The target is the bacterial C.SnaBI control protein.

Target sequence: MNSLSTAIAQALVKYRHLSHLSQEELADAAGIHRTYVSQIERGLKMPTVAILFKISKALNIRASDLIGEIEGQYAELQD

Starting antibody Fv, numbered sequentially along each chain: VH: QVQLVQSGAEVKKPGASVKVSCKAFGYTDTFDTFHWVRQAPGQGLEWVGWILLKYGKINYAQKFQGRVTMTRDTSISTAYMELSRLRSDDTAVYYCARTWGPFDSLEIWGQGTMVTVSS VL: DIQMTQSPSSVSASVGDRVTIACRASESVDFILNWYQQRPGKAPQLLIYASSRLASGVPSRFSGSGSGTDFTLTINSLQPEDFATYYCQQLGRAPYTFGGGTKLEIK

The two are predicted to dock like this:
């Protein structure tokens, strides 16, 4: 697993918990399979930009907000 | 624009229960979290809990656990807070407030419901 | 529970002054800290969310900063409508506690 997939996983877990959603509830809201959410959060899948937009809409944030969190997590991992 | 309209003032005796409603008008996202916050006369703000409208998930402050019940009716965009075994120190204005997004920012507030508990 | 200590409890200031209000958390709340304004007899209104983000419709003379445990609200060039009570609220961990408030009074 690389630092970017870890940063994405951590950002998604953080924002999903802040939204009070389970993995299944986020998947339902985003129109994607629950397994895909689980795989992203375990660092096993890299989401496309299209998937990041779907997730951001389900979390009621801009995609740039989610990417900003990913960048922050990634910077922490480089230390 | 979303507006929150709460039920009217209530006067209760100690030991009774009260149920306050909070109806949302305008566009409401199903992922919004509705918070309940109270304020005793001349005092600060106190968080009671939240309910996630779509799934009915709840989180109560420990102080109110066992006495508060939060419910909703999504068909009429309404959240409810019921507080039981009322005491005189439950006298307060009870606010509902809606968040947007994951930061629980309380952006839209109801007008408040005064609940008076007196013998 | 995370305790929020707000200071000062009251402040007297004149129109045009700069005022800074502090809020300290007993534990880190990361950046998840909101500021509210409450005028007498009215519901609170959101000013700042996520420590530093200005809520919609809020004048730019309001700003917020801080992370972790120490947060500030700054009001530049006070206006007559700014005389109210201000509260911080942490949303890092439930229960989502408020500070005790800061009453801003006209000098």
């Amino acid at each position: 697993m690389n630092s970017l997939s870890t940063a994405i996983a951590q950002a998604l877990v953080k924002y999903r918990h802040l939204s009070h959603l389970s993995q299944e509830e986020l998947a339902d809201a985003a129109g994607i399979h629950r397994t895909y959410v689980s795989q992203i959060e375990r660092g096993l899948k890299m989401p496309t930009v299209a998937i990041l937009f779907k997730i951001s809409k389900a979390l009621n944030i801009r995609a740039s907000d989610l990417i900003g969190e990913i960048e922050g997590q990634y910077a922490e991992l480089q230390d | 624009q979303v507006q929150l309209v709460q039920s009217g003032a209530e006067v209760k005796k100690p030991g009774a229960s009260v149920k306050v409603s909070c109806k949302a008008f305008g566009y409401t996202d199903t992922f919004d979290t509705f918070h309940w916050v109270r304020q005793a006369p001349g005092q600060g703000l106190e968080w009671v809990g939240w309910i996630l409208l779509k799934y009915g998930k709840i989180n109560y402050a420990q102080k109110f656990q066992g006495r508060v019940t939060m419910t909703r009716d999504t068909s009429i965009s309404t959240a409810y807070m019921e507080l039981s075994r009322l005491r005189s120190d439950d006298t307060a204005v009870y606010y509902c407030a809606r968040t947007w997004g994951p930061f629980d920012s309380l952006e839209i507030w109801g007008q408040g419901t005064m609940v008076t508990v007196s013998s | 529970d995370i305790q929020m200590t707000q200071s000062p409890s009251s402040v007297s200031a004149s129109v045009g002054d700069r005022v800074t209000i502090a809020c300290r958390a007993s534990e880190s709340v990361d950046f998840i800290l909101n500021w509210y304004q409450q005028r007498p007899g009215k519901a609170p209104q959101l000013l700042i969310y996520a420590s530093s983000r200005l809520a919609s419709g809020v004048p730019s003379r309001f700003s917020g900063s801080g992370s972790g445990t120490d947060f500030t609200l700054t009001i530049n060039s006070l206006q007559p409508e700014d005389f109210a009570t201000y509260y911080c609220q942490q949303l890092g961990r439930a229960p989502y506690t408020f500070g005790g408030g800061t009453k801003l009074e006209i000098k």

All structures and binding effects described here are computed predictions, not measurements.

The heavy Y55N variant is predicted to engage the target less strongly than the parent sequence, meaning the best design so far, which is replaced only when a variant improves on it. Heavy Tyr55 lies against target Glu25 and hydrogen-bonds to target Asp28. Asparagine may be too short to do both, although the variant has no reliable pose to confirm this.

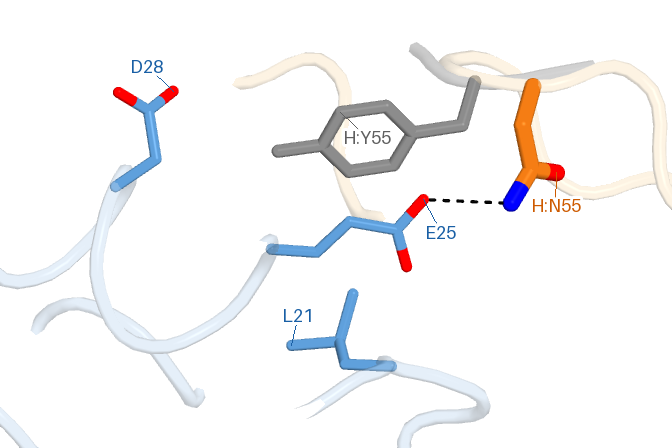
Heavy Y55N beside target Leu21, Glu25 and Asp28, with the old side chain in gray, the new one in orange and target residues in blue. Throughout, dashed lines are the polar contacts of just the one model drawn; the description keeps to bonds found in a majority of the models.

Versus the parent sequence, the variant combining heavy L52P, K54R and G101I is expected to be the weaker binder. In the parent, heavy Lys54 forms a salt bridge with target Asp28, while heavy Leu52 and Gly101 only graze the target. The variant cannot be placed with confidence, and no single substitution can be blamed.

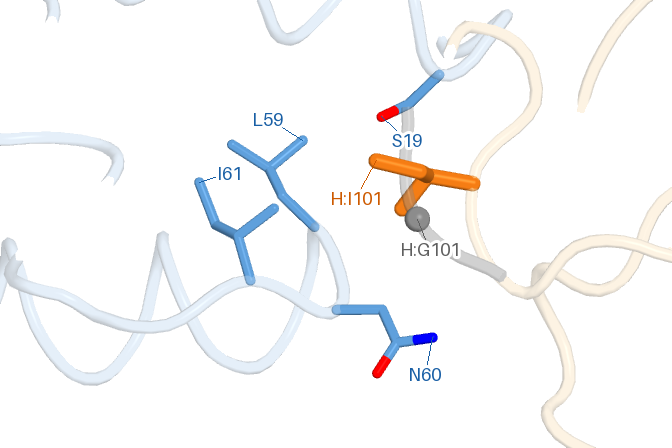
Heavy G101I, laid onto the parent's pose, with target Ser19, Leu59, Asn60 and Ile61.

The binder with heavy G101Y and light Y96S underperforms the parent sequence in the prediction. Heavy Gly101 sits at the edge of contact with target Leu59 and Asn60, as light Tyr96 does with target His20. A ring could crowd the first site, or serine leave a gap at the second, but the variant's geometry is uncertain.

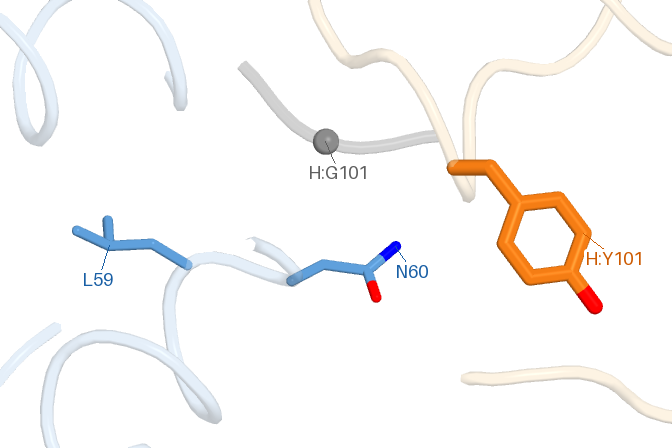
Heavy G101Y, superimposed on the parent's pose, with target Leu59 and Asn60.

The heavy L52Q variant is computed to engage the target about as strongly as the parent sequence does. Leucine brushes target His20 and Leu21, and glutamine does much the same while also skimming target Ser19. Such marginal contact may explain why polarity matters little here. The substitution is not retained.

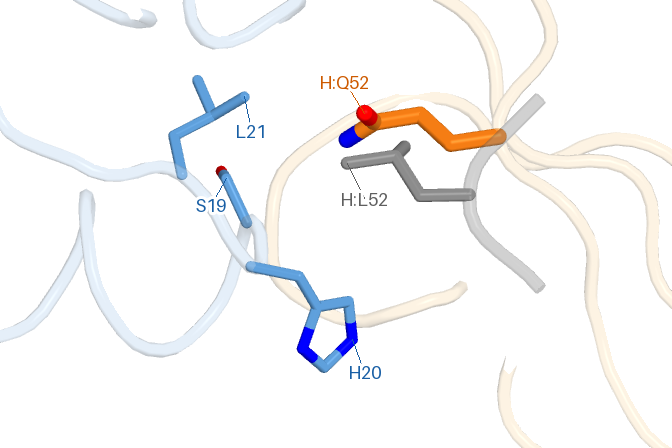
Heavy L52Q with target Ser19, His20 and Leu21.

Against the parent sequence, the light F31Y variant is predicted to be the stronger binder, and it becomes the new parent. Phenylalanine scarcely reaches target Lys14, whereas tyrosine hydrogen-bonds to target Tyr15 and Glu69. The added hydroxyl, able both to donate and to accept a hydrogen bond, is the likely source of the gain. Elsewhere, the backbone of heavy Trp100 gains a hydrogen bond to target Asn60, and heavy Pro102 loses its packing against target Ser19.

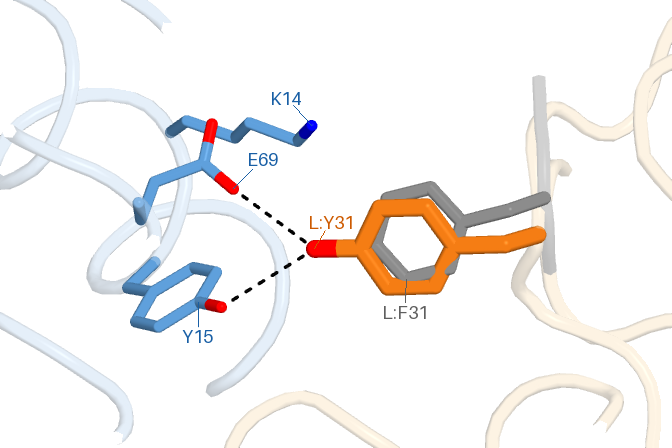
Light F31Y with target Lys14, Tyr15 and Glu69.

The binder with light Y31V falls short of the parent sequence in modelled affinity. Valine makes no lasting contact with the target, so the hydrogen bonds to target Tyr15 and Glu69 disappear, and heavy Phe103 also stops resting on that tyrosine. Taken with the phenylalanine result, this suggests that the position needs both reach and a polar tip.

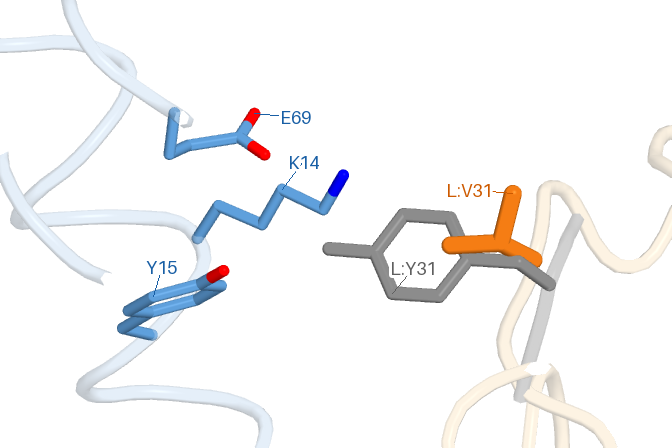
Light Y31V with target Lys14, Tyr15 and Glu69.

The light R53Y variant is predicted to engage the target far less strongly than the parent sequence does. Light Arg53 forms a salt bridge with target Asp65, which a neutral tyrosine cannot reproduce, and no dependable pose emerges for the variant. So large a loss from one substitution suggests that this charge pair anchors the interface.

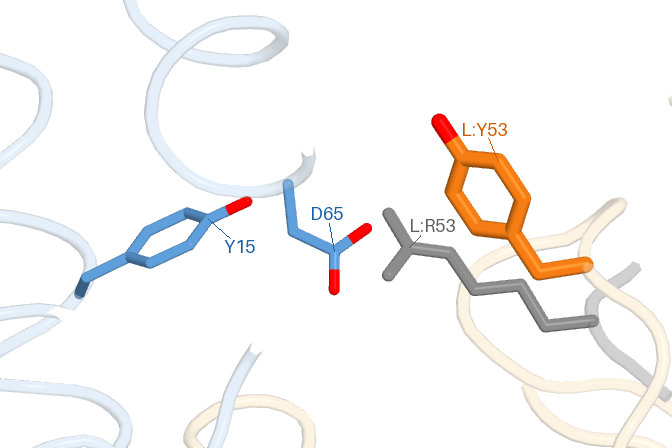
Light R53Y with target Tyr15 and Asp65.

Compared with the parent sequence, the variant carrying heavy Y55F and D104E is expected to bind more weakly. Phenylalanine lacks the hydroxyl through which heavy Tyr55 bonds to target Asp28, and glutamate lengthens the side chain with which heavy Asp104 bonds to target His20. Either conservative change could cost a hydrogen bond, but their effects cannot be separated and the pose is unresolved.

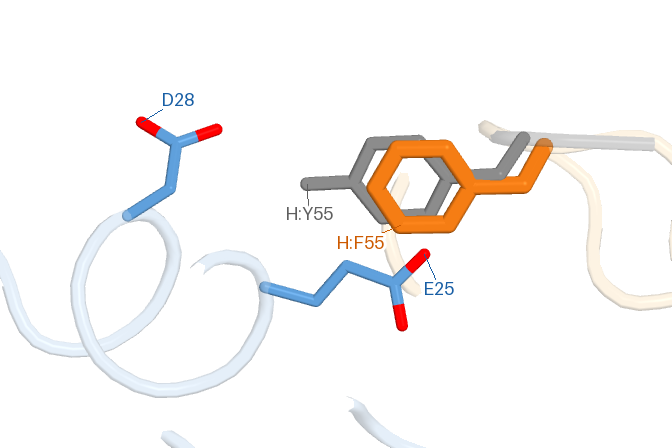
Heavy Y55F with target Glu25 and Asp28.

The binder with heavy W100Q, heavy D104N and light I32L is predicted to outbind the parent sequence, and all three are carried forward. Heavy Trp100 lies against target Ala58 and Asn60, bonding to the latter through its own backbone. Glutamine keeps the packing with target Asn60 and instead hydrogen-bonds to the backbone of target Ala58. Heavy Asn104 preserves the bond to target His20 and adds one to the backbone of target Leu18.

Light Leu32 covers target Leu18 as isoleucine does, and heavy Phe103 gains contact with target Asp65. Amide side chains can donate hydrogen bonds to exposed backbone carbonyls, which plausibly helps, though no substitution can be credited alone.

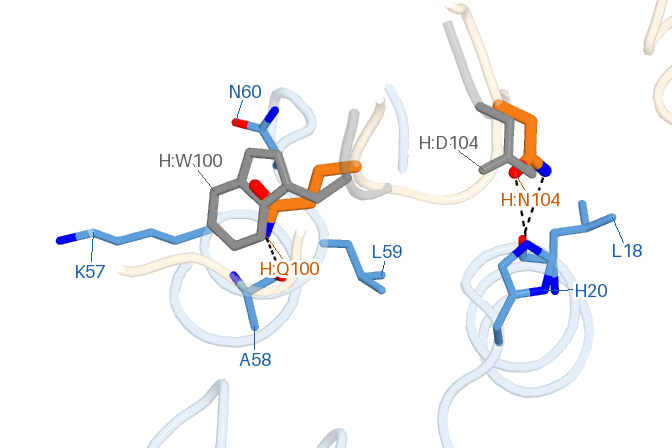
Heavy W100Q and D104N with target Leu18, His20, Lys57, Ala58, Leu59 and Asn60.

In the prediction, the heavy T33I variant engages the target less strongly than the parent sequence does. Threonine makes only glancing contact with target His20, and isoleucine does no more with target Ser19 and His20. However, heavy Asn104 loses its hydrogen bond to target His20, and heavy Lys57 its packing against target Glu25. The larger, nonpolar side chain seems to disturb nearby contacts without compensating for them.

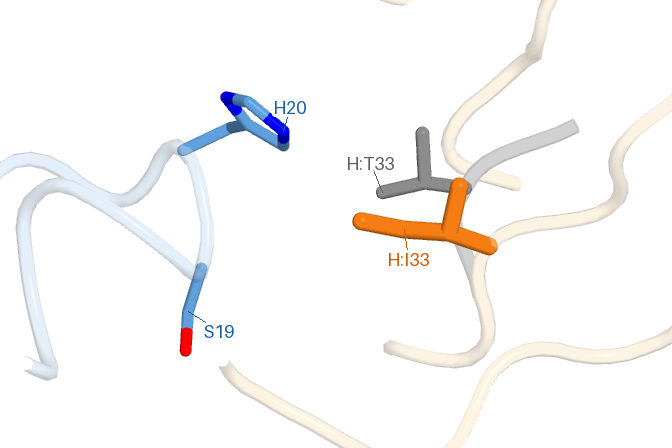
Heavy T33I with target Ser19 and His20.

Versus the parent sequence, the variant with light L91V and G92L is computed to be the stronger binder, and both substitutions are kept. Light Val91 grazes target Leu18 as the former leucine does, and light Leu92 just reaches the same residue, where glycine has no stable contact. These faint contacts do not explain the gain.

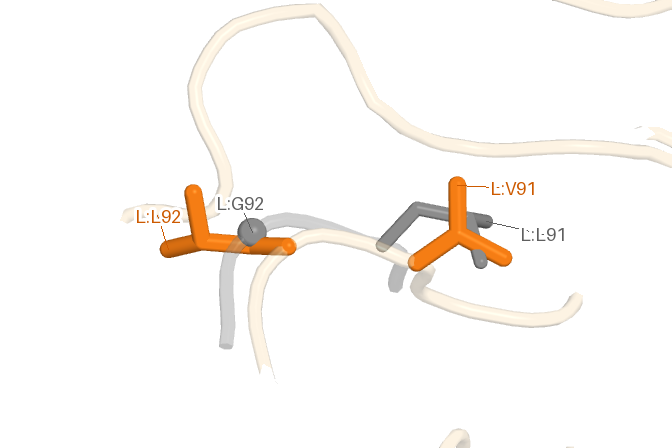
Light L91V and G92L, with no target residue near enough to be drawn.

The binder with heavy K54E, light R53T and light Y96V is predicted to underperform the parent sequence by a wide margin. In the parent, heavy Lys54 pairs with target Asp28 and light Arg53 with target Asp65, while light Tyr96 now rests against target His20 and hydrogen-bonds to it. The variant has no trustworthy pose. Removing both positive charges and setting an acid near target Asp28 is probably costly, as may be the loss of the tyrosine.

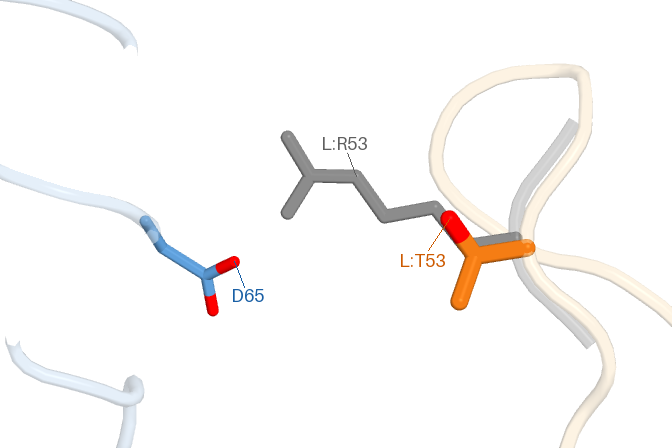
Light R53T, laid onto the parent's pose, with target Asp65.

The variant with heavy F31K, K57Y and E107Q is expected to engage the target much less strongly than the parent sequence does. Heavy Phe31 covers target Ala29, heavy Lys57 forms a salt bridge with target Glu25 and bonds to the backbone of target His20, and heavy Glu107 hardly meets target Asn60. Loss of the nonpolar contact or the charge pair could be responsible, but the variant's placement is too uncertain to tell.

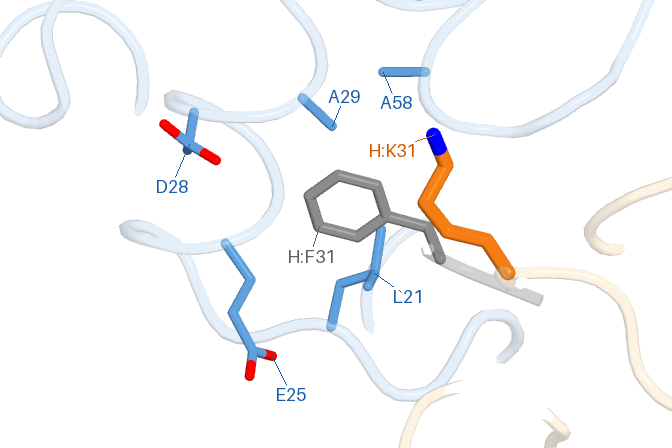
Heavy F31K with target Leu21, Glu25, Asp28, Ala29 and Ala58.

Relative to the parent sequence, the variant with heavy N104H and light R53K is predicted to be about an equally good binder, and it is not adopted. Heavy His104 keeps the bond to the backbone of target Leu18 but loses that to target His20. Light Lys53 maintains the salt bridge to target Asp65 without arginine's close approach to the like-charged target Arg62. The changes may offset each other, or each may matter little.

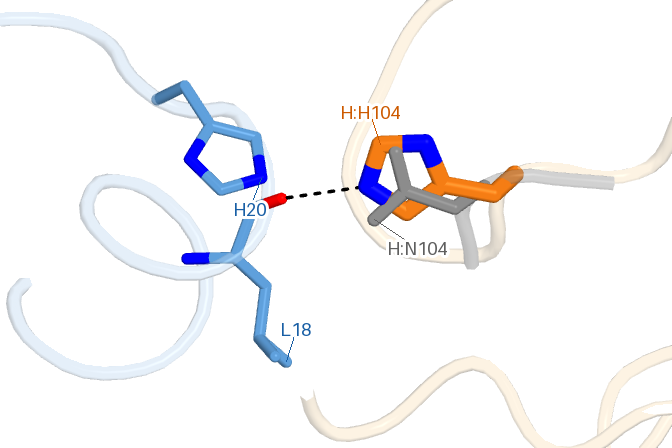
Heavy N104H with target Leu18 and His20.

The binder with heavy G101F, F103Y and N104R falls far below the parent sequence in computed affinity. Heavy Gly101 skirts target Leu18, Ser19 and Leu59, heavy Phe103 nestles against target Tyr15, Ile61 and Asp65, and heavy Asn104 bonds to target Leu18 and His20. Each substitution enlarges a residue in this closely fitted CDR-H3 loop, so crowding is a reasonable inference, though no reliable pose supports it.

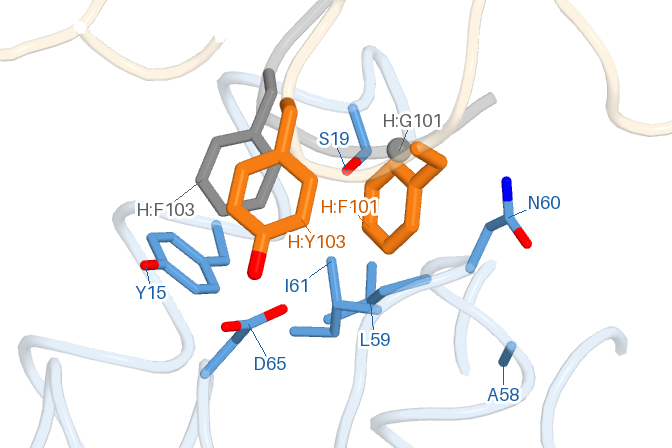
Heavy G101F and F103Y, superimposed on the parent's pose, with target Tyr15, Ser19, Ala58, Leu59, Asn60, Ile61 and Asp65.

The light L32H variant is predicted to engage the target more strongly than the parent sequence does, and it is retained. Leucine lies against target Leu18, whereas histidine lies along target Lys14 and hydrogen-bonds to it. A neutral imidazole can accept a bond from the lysine's amino group while contacting its aliphatic stem. This apparently outweighs the hydrogen bonds lost between heavy Tyr55 and target Asp28 and between light Tyr96 and target His20.

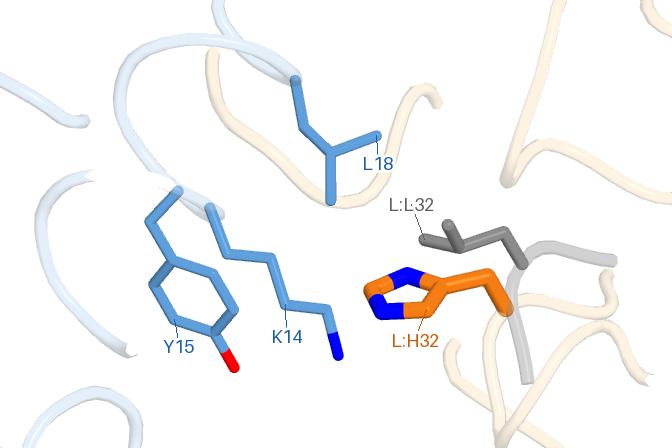
Light L32H with target Lys14, Tyr15 and Leu18.

This last variant is the best design overall, with a confidently modelled interface and far better predicted binding than the starting antibody. It carries heavy W100Q and D104N together with light F31Y, I32H, L91V and G92L.

Final sequence: VH: QVQLVQSGAEVKKPGASVKVSCKAFGYTDTFDTFHWVRQAPGQGLEWVGWILLKYGKINYAQKFQGRVTMTRDTSISTAYMELSRLRSDDTAVYYCARTQGPFNSLEIWGQGTMVTVSS VL: DIQMTQSPSSVSASVGDRVTIACRASESVDYHLNWYQQRPGKAPQLLIYASSRLASGVPSRFSGSGSGTDFTLTINSLQPEDFATYYCQQVLRAPYTFGGGTKLEIK

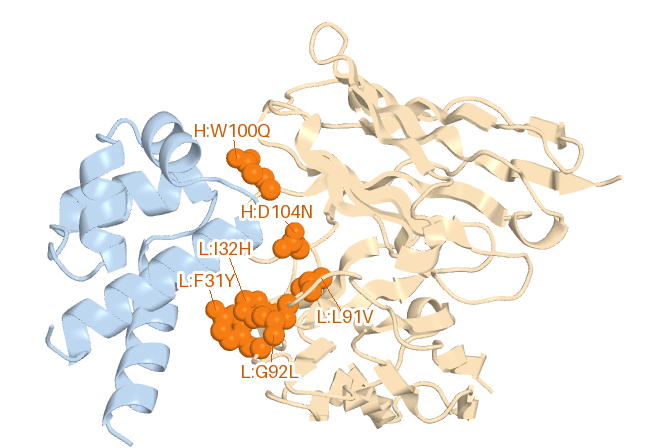
The final complex, with the target in pale blue, the binder in pale orange and side chains that differ from the start as orange spheres.

The predictions favor a binder that meets this target's charges with their opposites: heavy Lys54 and Lys57 facing target Asp28 and Glu25, light Asp30 facing target Lys14, and arginine or perhaps lysine at light position 53 facing target Asp65. Packing comes from heavy Pro102 and Phe103 around target Tyr15 and Ile61, heavy Thr33 and Trp50 at target His20, heavy Tyr55 at target Glu25, and heavy Phe31 at target Ala29. The gains traceable to single substitutions come from rings that also hydrogen-bond, light Tyr31 and His32. Amides at heavy positions 100 and 104, and light Val91 with Leu92, are favored as parts of combinations.

The predictions disfavor removing the positive charge at light position 53, shortening light Tyr31 or heavy Tyr55, and placing isoleucine at heavy position 33. Bulky residues at heavy position 101 also appear best avoided, although they are tested only alongside other substitutions.